Substitutions in a minibinder against a Conchiformibius SPOR domain protein

The target is a SPOR domain-containing protein from Conchiformibius.

Target sequence: MKKSVYALLLAMCSTIVCAAGQSTAVENDYENQGSFVIQSGAFADPMLADAQAGRVSLFGVPSTVVTRQRADGNFVRVVRSKRMKQKEAEALAERLFKEHSVSAMVIAD

Starting binder sequence: DERIEKKRILIKSYQKLFAQYGDEFSSAFSEALENAKTPEDIEEIVDRLMKASQNPSEQLKFMIYLLLPDLLD

Backbone model:
Amino acid sequence: MKKSVYALLLAMCSTIVCAAGQSTAVENDYENQGSFVIQSGAFADPMLADAQAGRVSLFGVPSTVVTRQRADGNFVRVVRSKRMKQKEAEALAERLFKEHSVSAMVIAD
Amino acid sequence: DERIEKKRILIKSYQKLFAQYGDEFSSAFSEALENAKTPEDIEEIVDRLMKASQNPSEQLKFMIYLLLPDLLD
Repeated sequence: MKKSVYALLLAMCSTIVCAAGQSTAVENDYENQGSFVIQSGAFADPMLADAQAGRVSLFGVPSTVVTRQRADGNFVRVVRSKRMKQKEAEALAERLFKEHSVSAMVIAD
Repeated sequence: DERIEKKRILIKSYQKLFAQYGDEFSSAFSEALENAKTPEDIEEIVDRLMKASQNPSEQLKFMIYLLLPDLLD
């Protein structure tokens, strides 16, 4: 009976709204390569995902929207940070929650 | 093994997420993982969290379910 958990058909319109107006973090080089990302949202609606990516980027966690297909065939728009070290990712995810009420998860990537 | 470490980190992330709303949720999650490892068991904990927090956020629920297969693998 219940078979759909918000199955979405999305046109692959990868539009990245410029998160302009703030300093870009250009501090990472090969020696700071981490294998962890922060996922700060998952949306069926690409506009909501873009808005979240912009918000989280303004909060100091540069993030973009990535489209993923789950094993069950559903597509989702995931707000995902760039890779960083585990300690850094955990600290930033905690700040997102405590300071901005954004629920985020640290994932090894 | 790399897969085992990825899983440990994901479990930690779930524990931290649930603990943000109360230690009882993090404890319930850990117990559910230990005793019963089906998606339905985790769904029950998530539903209890959403009710207790009065949090209507569907994107949070969606994000949890997106990662659940990796957790239970």

All structures and outcomes here come from computation, and none was measured.

The first mutant combined Q20S and L60M. Binder Q20, on helix 1, had rested against target F97, while L60, on helix 4, only grazed target S103. Once these were introduced, the predicted interaction weakened greatly, and the starting design remained the baseline. No reliable complex emerged. Serine may have been too short to reach F97, though its effect could not be separated from that of L60M.

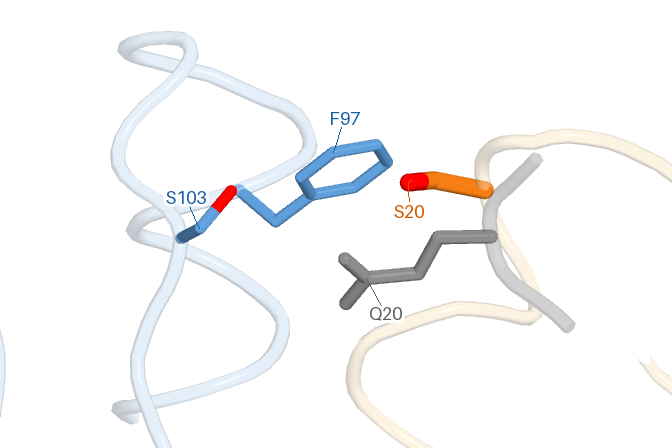
Q20S near target F97 and S103, overlaid on the baseline pose, with the old side chain gray, the new one orange and target residues blue. Here and below, any dashes link polar atoms that lie close in one sampled model; the text counts only contacts that most of the models share.

Y21K replaced a helix 1 tyrosine that hydrogen-bonded to target S103. With this lysine, the complex was expected to be far less stable, so the baseline stood. The model could not place the binder with confidence. A flexible, charged side chain was probably a poor substitute for a ring that presented a hydroxyl to the target and may also have supported the binder's fold.

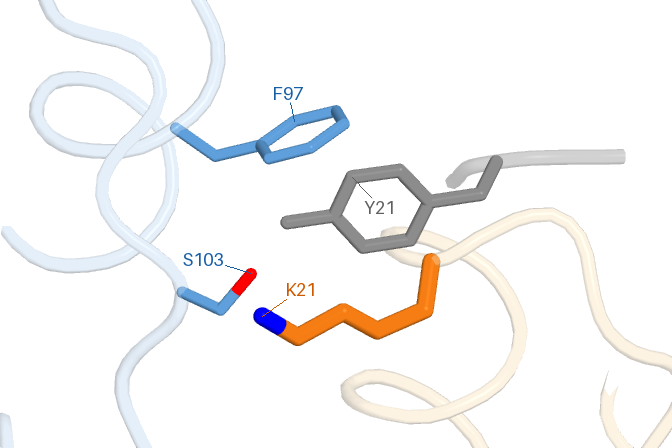
Y21K beside target F97 and S103.

Next came L17V with P69E. Binder L17 had lain against target M105, and P69, on helix 4, had no consistent contact. Per the model, the pair probably left affinity about the same, and it was not kept. V17 only brushed target A104 and M105, while E69 formed a salt bridge with target R70 and a hydrogen bond to the A71 backbone. Binder S13 and L67 lost their packing on M105, so gains at the loop may have been offset at the strand.

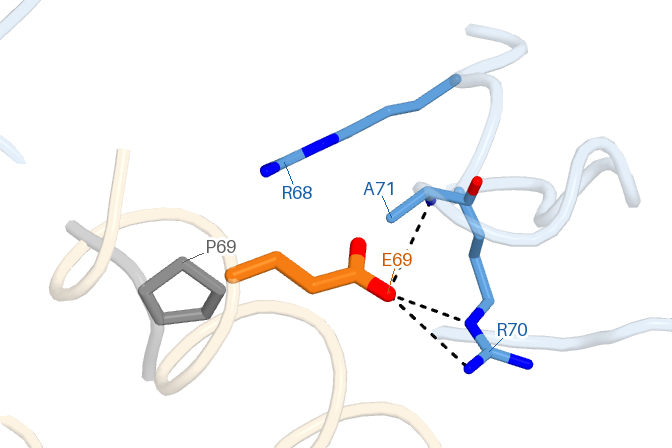
P69E with target R68, R70 and A71.

Another mutant paired L17V, again shortening the side chain on target M105, with K37E, in a binder loop without steady target contact. In this variant, predicted recognition was much poorer, and the baseline was unchanged. No dependable pose was found. Since the valine had just been tolerated, suspicion fell on the charge reversal or the combination, although the contacts did not explain it.

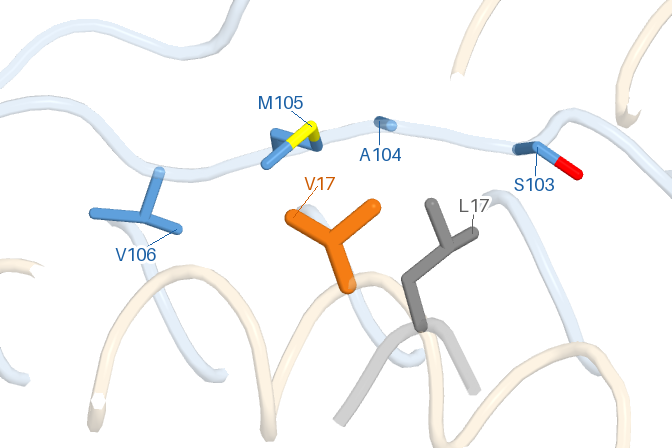
L17V overlaid on the baseline pose, with target S103, A104, M105 and V106.

E43D shortened an acidic side chain on binder helix 3 that had no lasting target contact. Our model estimated that it diminished binding, and it was dropped. The mutant lacked a trustworthy pose. Aspartate favors helices less than glutamate does, so an effect on the binder's own fold was plausible.

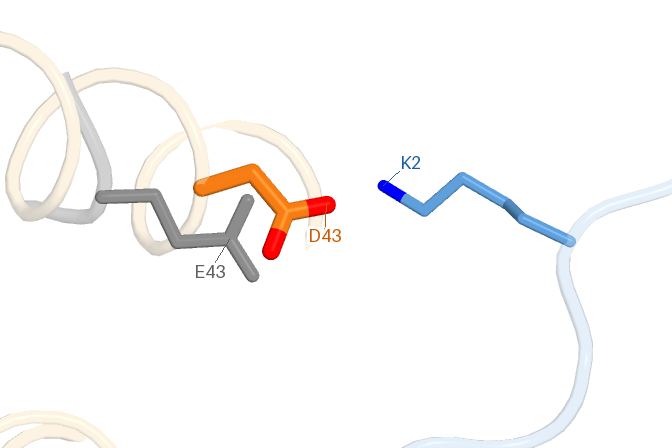
E43D overlaid on the baseline pose, with target K2.

N55I put a hydrophobic residue in a binder loop, where asparagine had made no regular contact with the target. The predicted consequence was strengthened binding, and this mutant became the baseline. I55 made no steady contact either, but binder I9 gained packing on target A108 and F62 on target R70, while L67 left target M105. Any benefit was presumably indirect, perhaps through how the loop positioned helix 4.

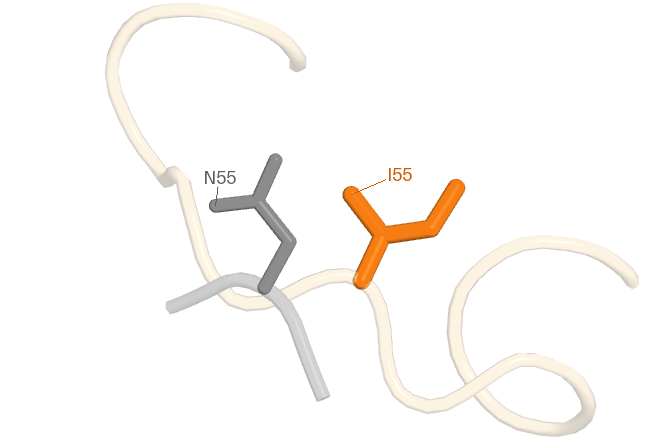
N55I, with no target residue close enough to draw.

E5F and Q59S were tried together. Binder E5, on helix 1, had touched target Y30 and sat near the like charge of target E31, while Q59, on helix 4, lay against target F43. Once both were introduced, the modelled interaction strengthened greatly, and both were carried forward. F5 packed against target F36, and S59 kept the F43 contact while adding a hydrogen bond to the target A42 backbone. Trading a repelled charge for an aromatic contact could have helped, as could letting a small hydroxyl approach the backbone, but neither was tested alone.

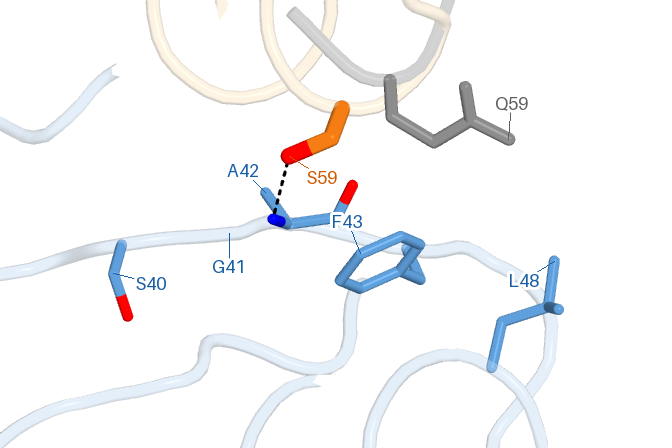
Q59S with target S40, G41, A42, F43 and L48.

F62N and M63Q made two helix 4 residues polar. Binder F62 had covered target A42, A44 and V76, and M63 had lain along target S40, G41 and A42. With both amides, the complex was expected to be about as stable as before, and the baseline stayed. N62 hydrogen-bonded to the A42 backbone, and Q63 to target Q39 and the target S103 backbone. These bonds apparently made up for the lost hydrophobic surface.

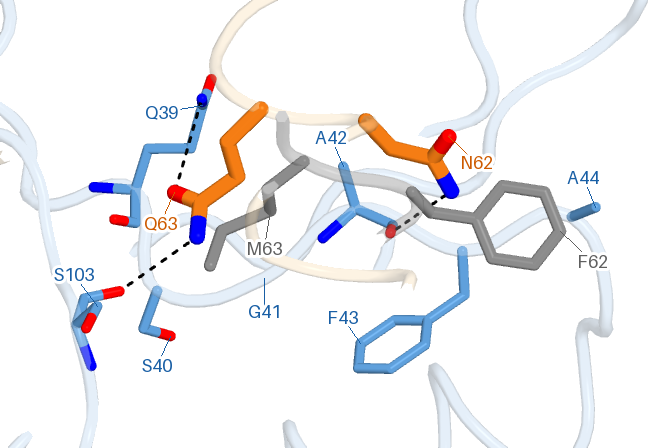
M63Q and F62N with target Q39, S40, G41, A42, F43, A44 and S103.

F5L and L66F removed one ring and added another. Binder F5 had rested on target F36, and L66 on target R68 and V78. Per the model, the pair probably lowered affinity, so it was set aside. L5 held no steady contact, whereas F66 kept its neighbors and added target V76. Binder M63 shifted its contacts, and L67 lost target I107. The missing ring at position 5 was a likely cost, though the bulkier F66 may also have displaced helix 4.

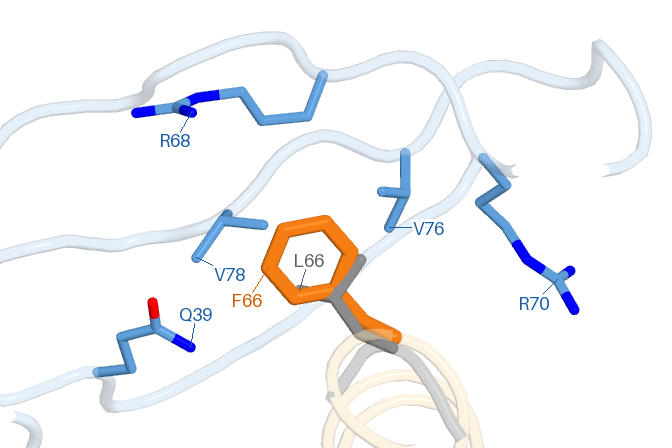
L66F among target Q39, R68, R70, V76 and V78.

Y14V and L17Y changed two helix 1 residues that both leaned on target M105. In this variant, modelled recognition was far poorer, and neither substitution was kept. The binder had no convincing placement. Shrinking position 14 may have uncovered the methionine, and a tyrosine at 17, where leucine and valine had both fitted, may have crowded it.

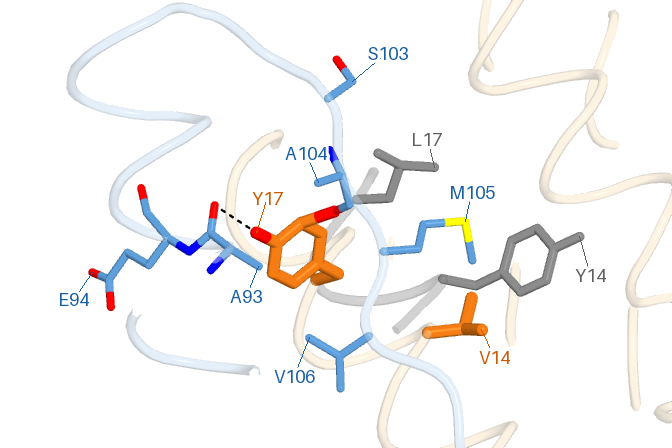
L17Y and Y14V with target A93, E94, S103, A104, M105 and V106.

S59D came with L66M. Binder S59 had hydrogen-bonded to the target A42 backbone and touched F43, while L66 sat on target R68 and V78. Our model estimated that the pair sharply diminished binding, leaving the baseline in place. D59 still touched F43 but lost the hydrogen bond, and M66 traded R68 for target V76. Aspartate cannot donate a hydrogen bond as serine does and is costly to bury, which made it the likelier cause, though it was not isolated.

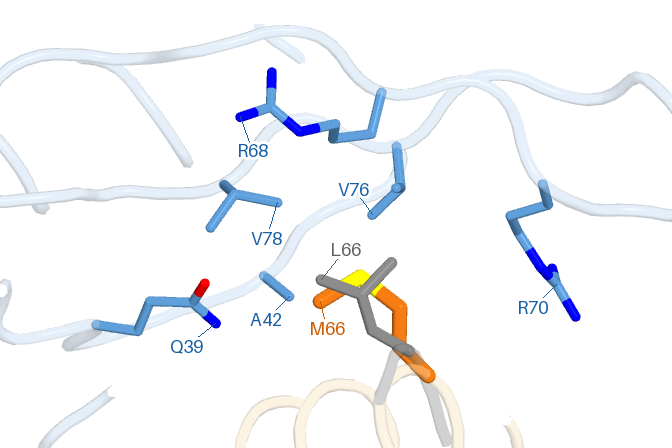
L66M among target Q39, A42, R68, R70, V76 and V78.

S53L was combined with F62N. Binder S53, on helix 3, had no persistent target contact, while F62 lay over target A42, A44 and V76. The computed consequence was stronger binding, and this became the baseline. N62 again bonded to the A42 backbone, and L53 stayed off the interface. Binder M63 picked up target Q39, and L66 lost target V78. As F62N had been neutral alongside M63Q, the gain might have come from keeping M63, from leucine steadying the binder, or from both.

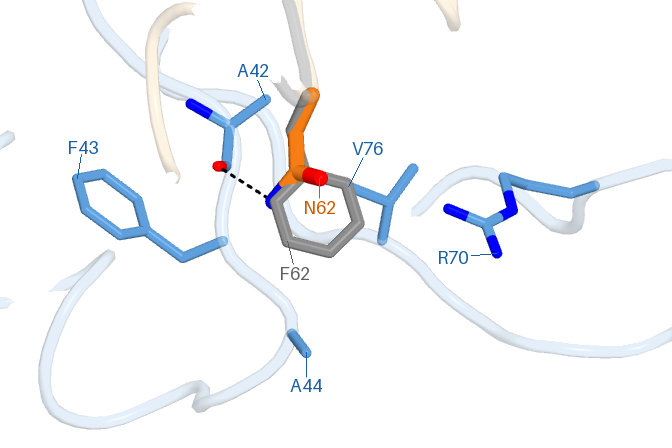
F62N with target A42, F43, A44, R70 and V76.

The next mutant carried S13N and E58W. Binder S13 had touched target M105 and hydrogen-bonded to the V106 backbone, whereas E58 only skimmed target A42. Once these were introduced, the predicted interaction weakened drastically, and both were discarded. No credible pose remained. Asparagine may not have fitted where serine met the strand, or tryptophan may have obstructed the start of helix 4.

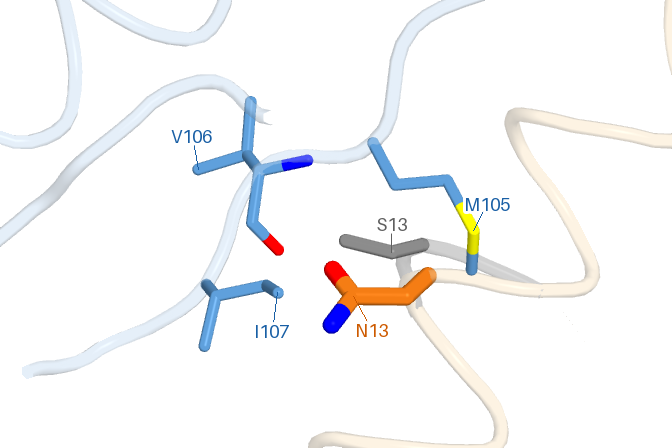
S13N overlaid on the baseline pose, with target M105, V106 and I107.

E58R and L60F altered binder residues that had made only glancing contact, with target A42 and S103 respectively. With both, the complex was expected to be much less stable, and the baseline held. The model did not settle on a pose. The old contacts explained little, but both substitutions added bulk near the interface and both removed residues that may have supported helix 4.

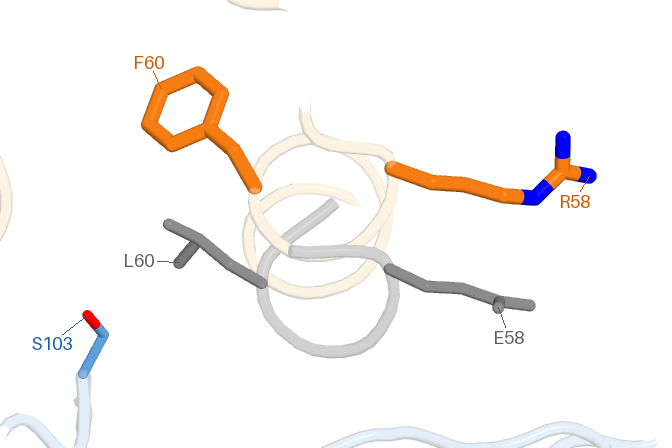
E58R and L60F near target S103.

L60H was paired with L66W. Binder L60 had been just within reach of target S103, and in this baseline L66 touched target V76. Per the model, the pair probably lowered affinity severely, so it was not adopted. The binder's position became uncertain. Every replacement of either leucine had now accompanied a predicted loss, suggesting that leucine's shape suited both sites, although each had come with a second substitution.

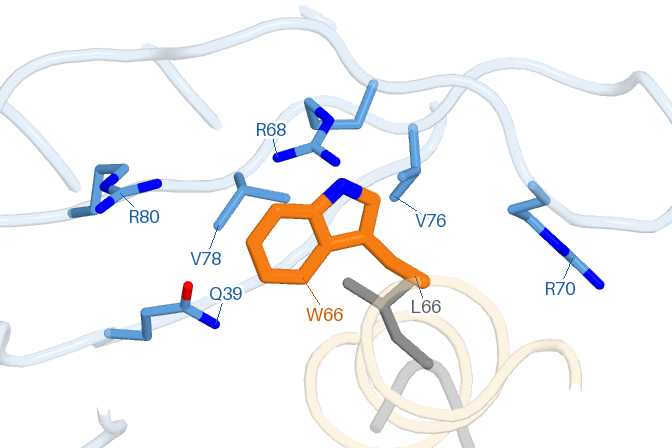
L66W among target Q39, R68, R70, V76, V78 and R80.

Q20E swapped an amide for an acid on binder helix 1, where the glutamine lay against target F97 and hydrogen-bonded to target S103. In this variant, predicted recognition was far poorer, and Q20 stayed. No reliable complex was obtained. Glutamate is nearly the same size, so its charge or its inability to donate a hydrogen bond was the likely problem. Together with the earlier Q20S mutant, this pointed to a need for both reach and a neutral amide.

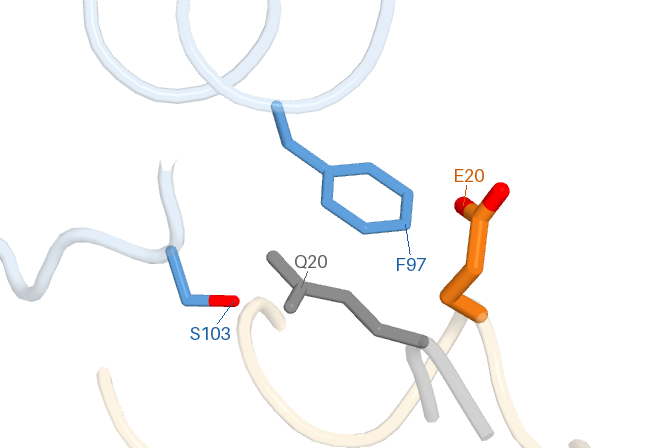
Q20E overlaid on the baseline pose, with target F97 and S103.

K12R exchanged one basic residue for another on binder helix 1, where the lysine formed a salt bridge with target E90. Our model estimated that binding was essentially unchanged, and the baseline kept its lysine. R12 made the same salt bridge, so the larger charged group apparently added nothing.

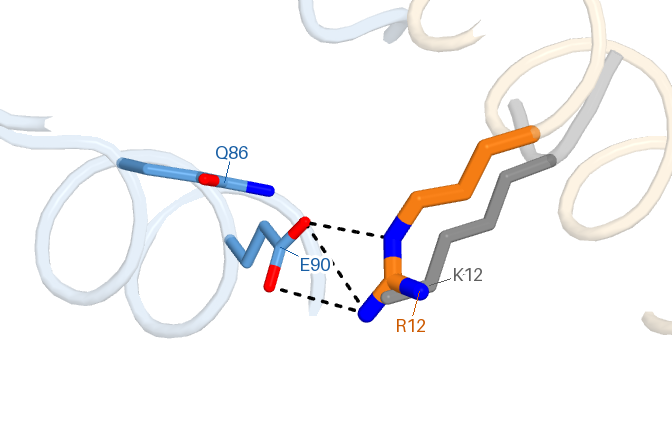
K12R with target Q86 and E90.

K12E and L17V were then combined, changing the binder lysine paired with target E90 and the leucine resting on target M105. The predicted consequence was strengthened binding, and the mutant became the baseline. V17 still packed on M105. E12 sat near the like charge of E90, but binder K16 took over the salt bridge, which may explain why the reversal was tolerated. The contacts did not clearly explain the gain, and L17V had given different outcomes with different partners.

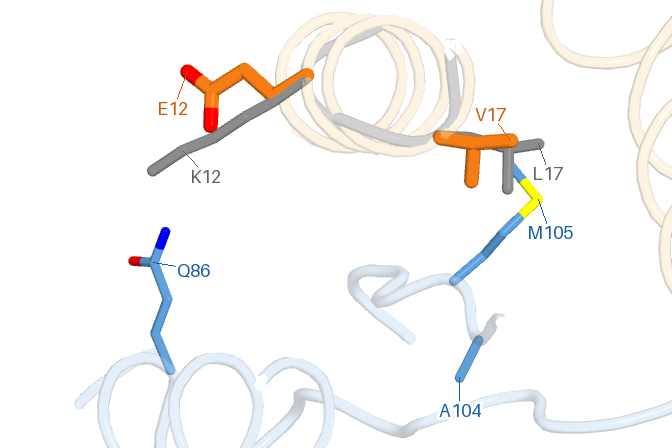
L17V and K12E with target Q86, A104 and M105, the old binder overlaid on the new pose.

S57D and P69E changed a binder loop residue and a helix 4 residue, neither in steady contact with the target. Once they were introduced, the modelled interaction weakened greatly, and the baseline was retained. D57 hydrogen-bonded to target S103 and E69 to the target A71 backbone, but the pose shifted. Binder F5 lost target F36 and A108, and I9 lost target I107, while L10 and Y14 found new contacts. P69E had been tolerated earlier, so D57 or the combination may have pulled helix 1 out of place.

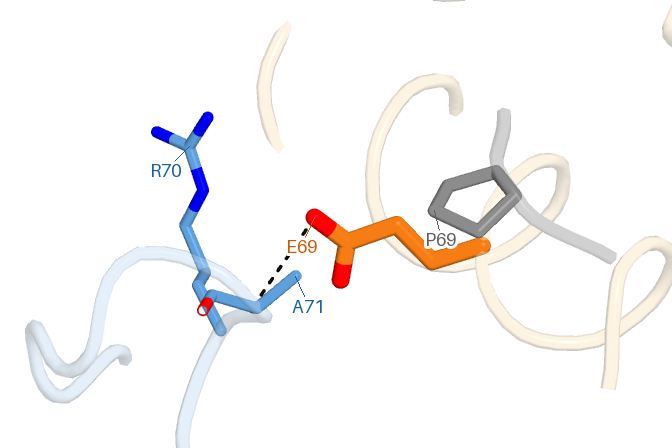
P69E with target R70 and A71.

The best design overall was therefore the baseline reached with K12E and L17V, which also carried E5F, S53L, N55I, Q59S and F62N. Its interface was confidently modelled, and it was predicted to bind far better than the starting design.

Final binder sequence: DERIFKKRILIESYQKVFAQYGDEFSSAFSEALENAKTPEDIEEIVDRLMKALQIPSESLKNMIYLLLPDLLD

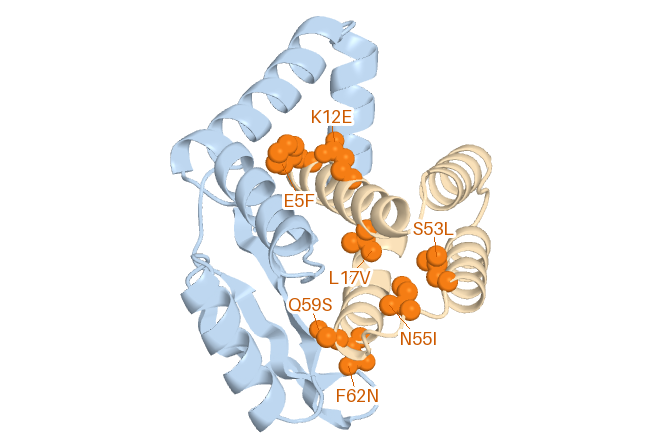
The whole final complex, with the target pale blue, the binder pale orange and side chains that differ from the start as orange spheres.

On binder helix 1, the predictions favored an aromatic residue at position 5, which ended up against target V26, E27, Y30, F36 and A108, with binder I9 alongside. Target M105 was covered by binder Y14, a leucine or valine at 17, and M63 and L67 from helix 4, while the small S13 bonded to the target V106 backbone. Position 20 favored a neutral glutamine for target F97 and S103, and position 21 tyrosine over lysine. Target E90 had a basic partner in the best designs, but it could come from binder position 12 or 16.

On binder helix 4, the predictions favored small, neutral hydrogen-bonding residues, S59 and N62, at the target A42 backbone, with methionine at 63 along target Q39 to A42 and leucines kept at 60 and 66. Hydrophobic residues at binder positions 53 and 55 accompanied gains without steadily touching the target. The predictions argued against an acid at binder position 20 and, less certainly because the substitutions were paired, against acids at 57 and 59, larger side chains at 13, 17, 58, 60 and 66, and new peripheral hydrogen bonds made at the expense of packing on target F36.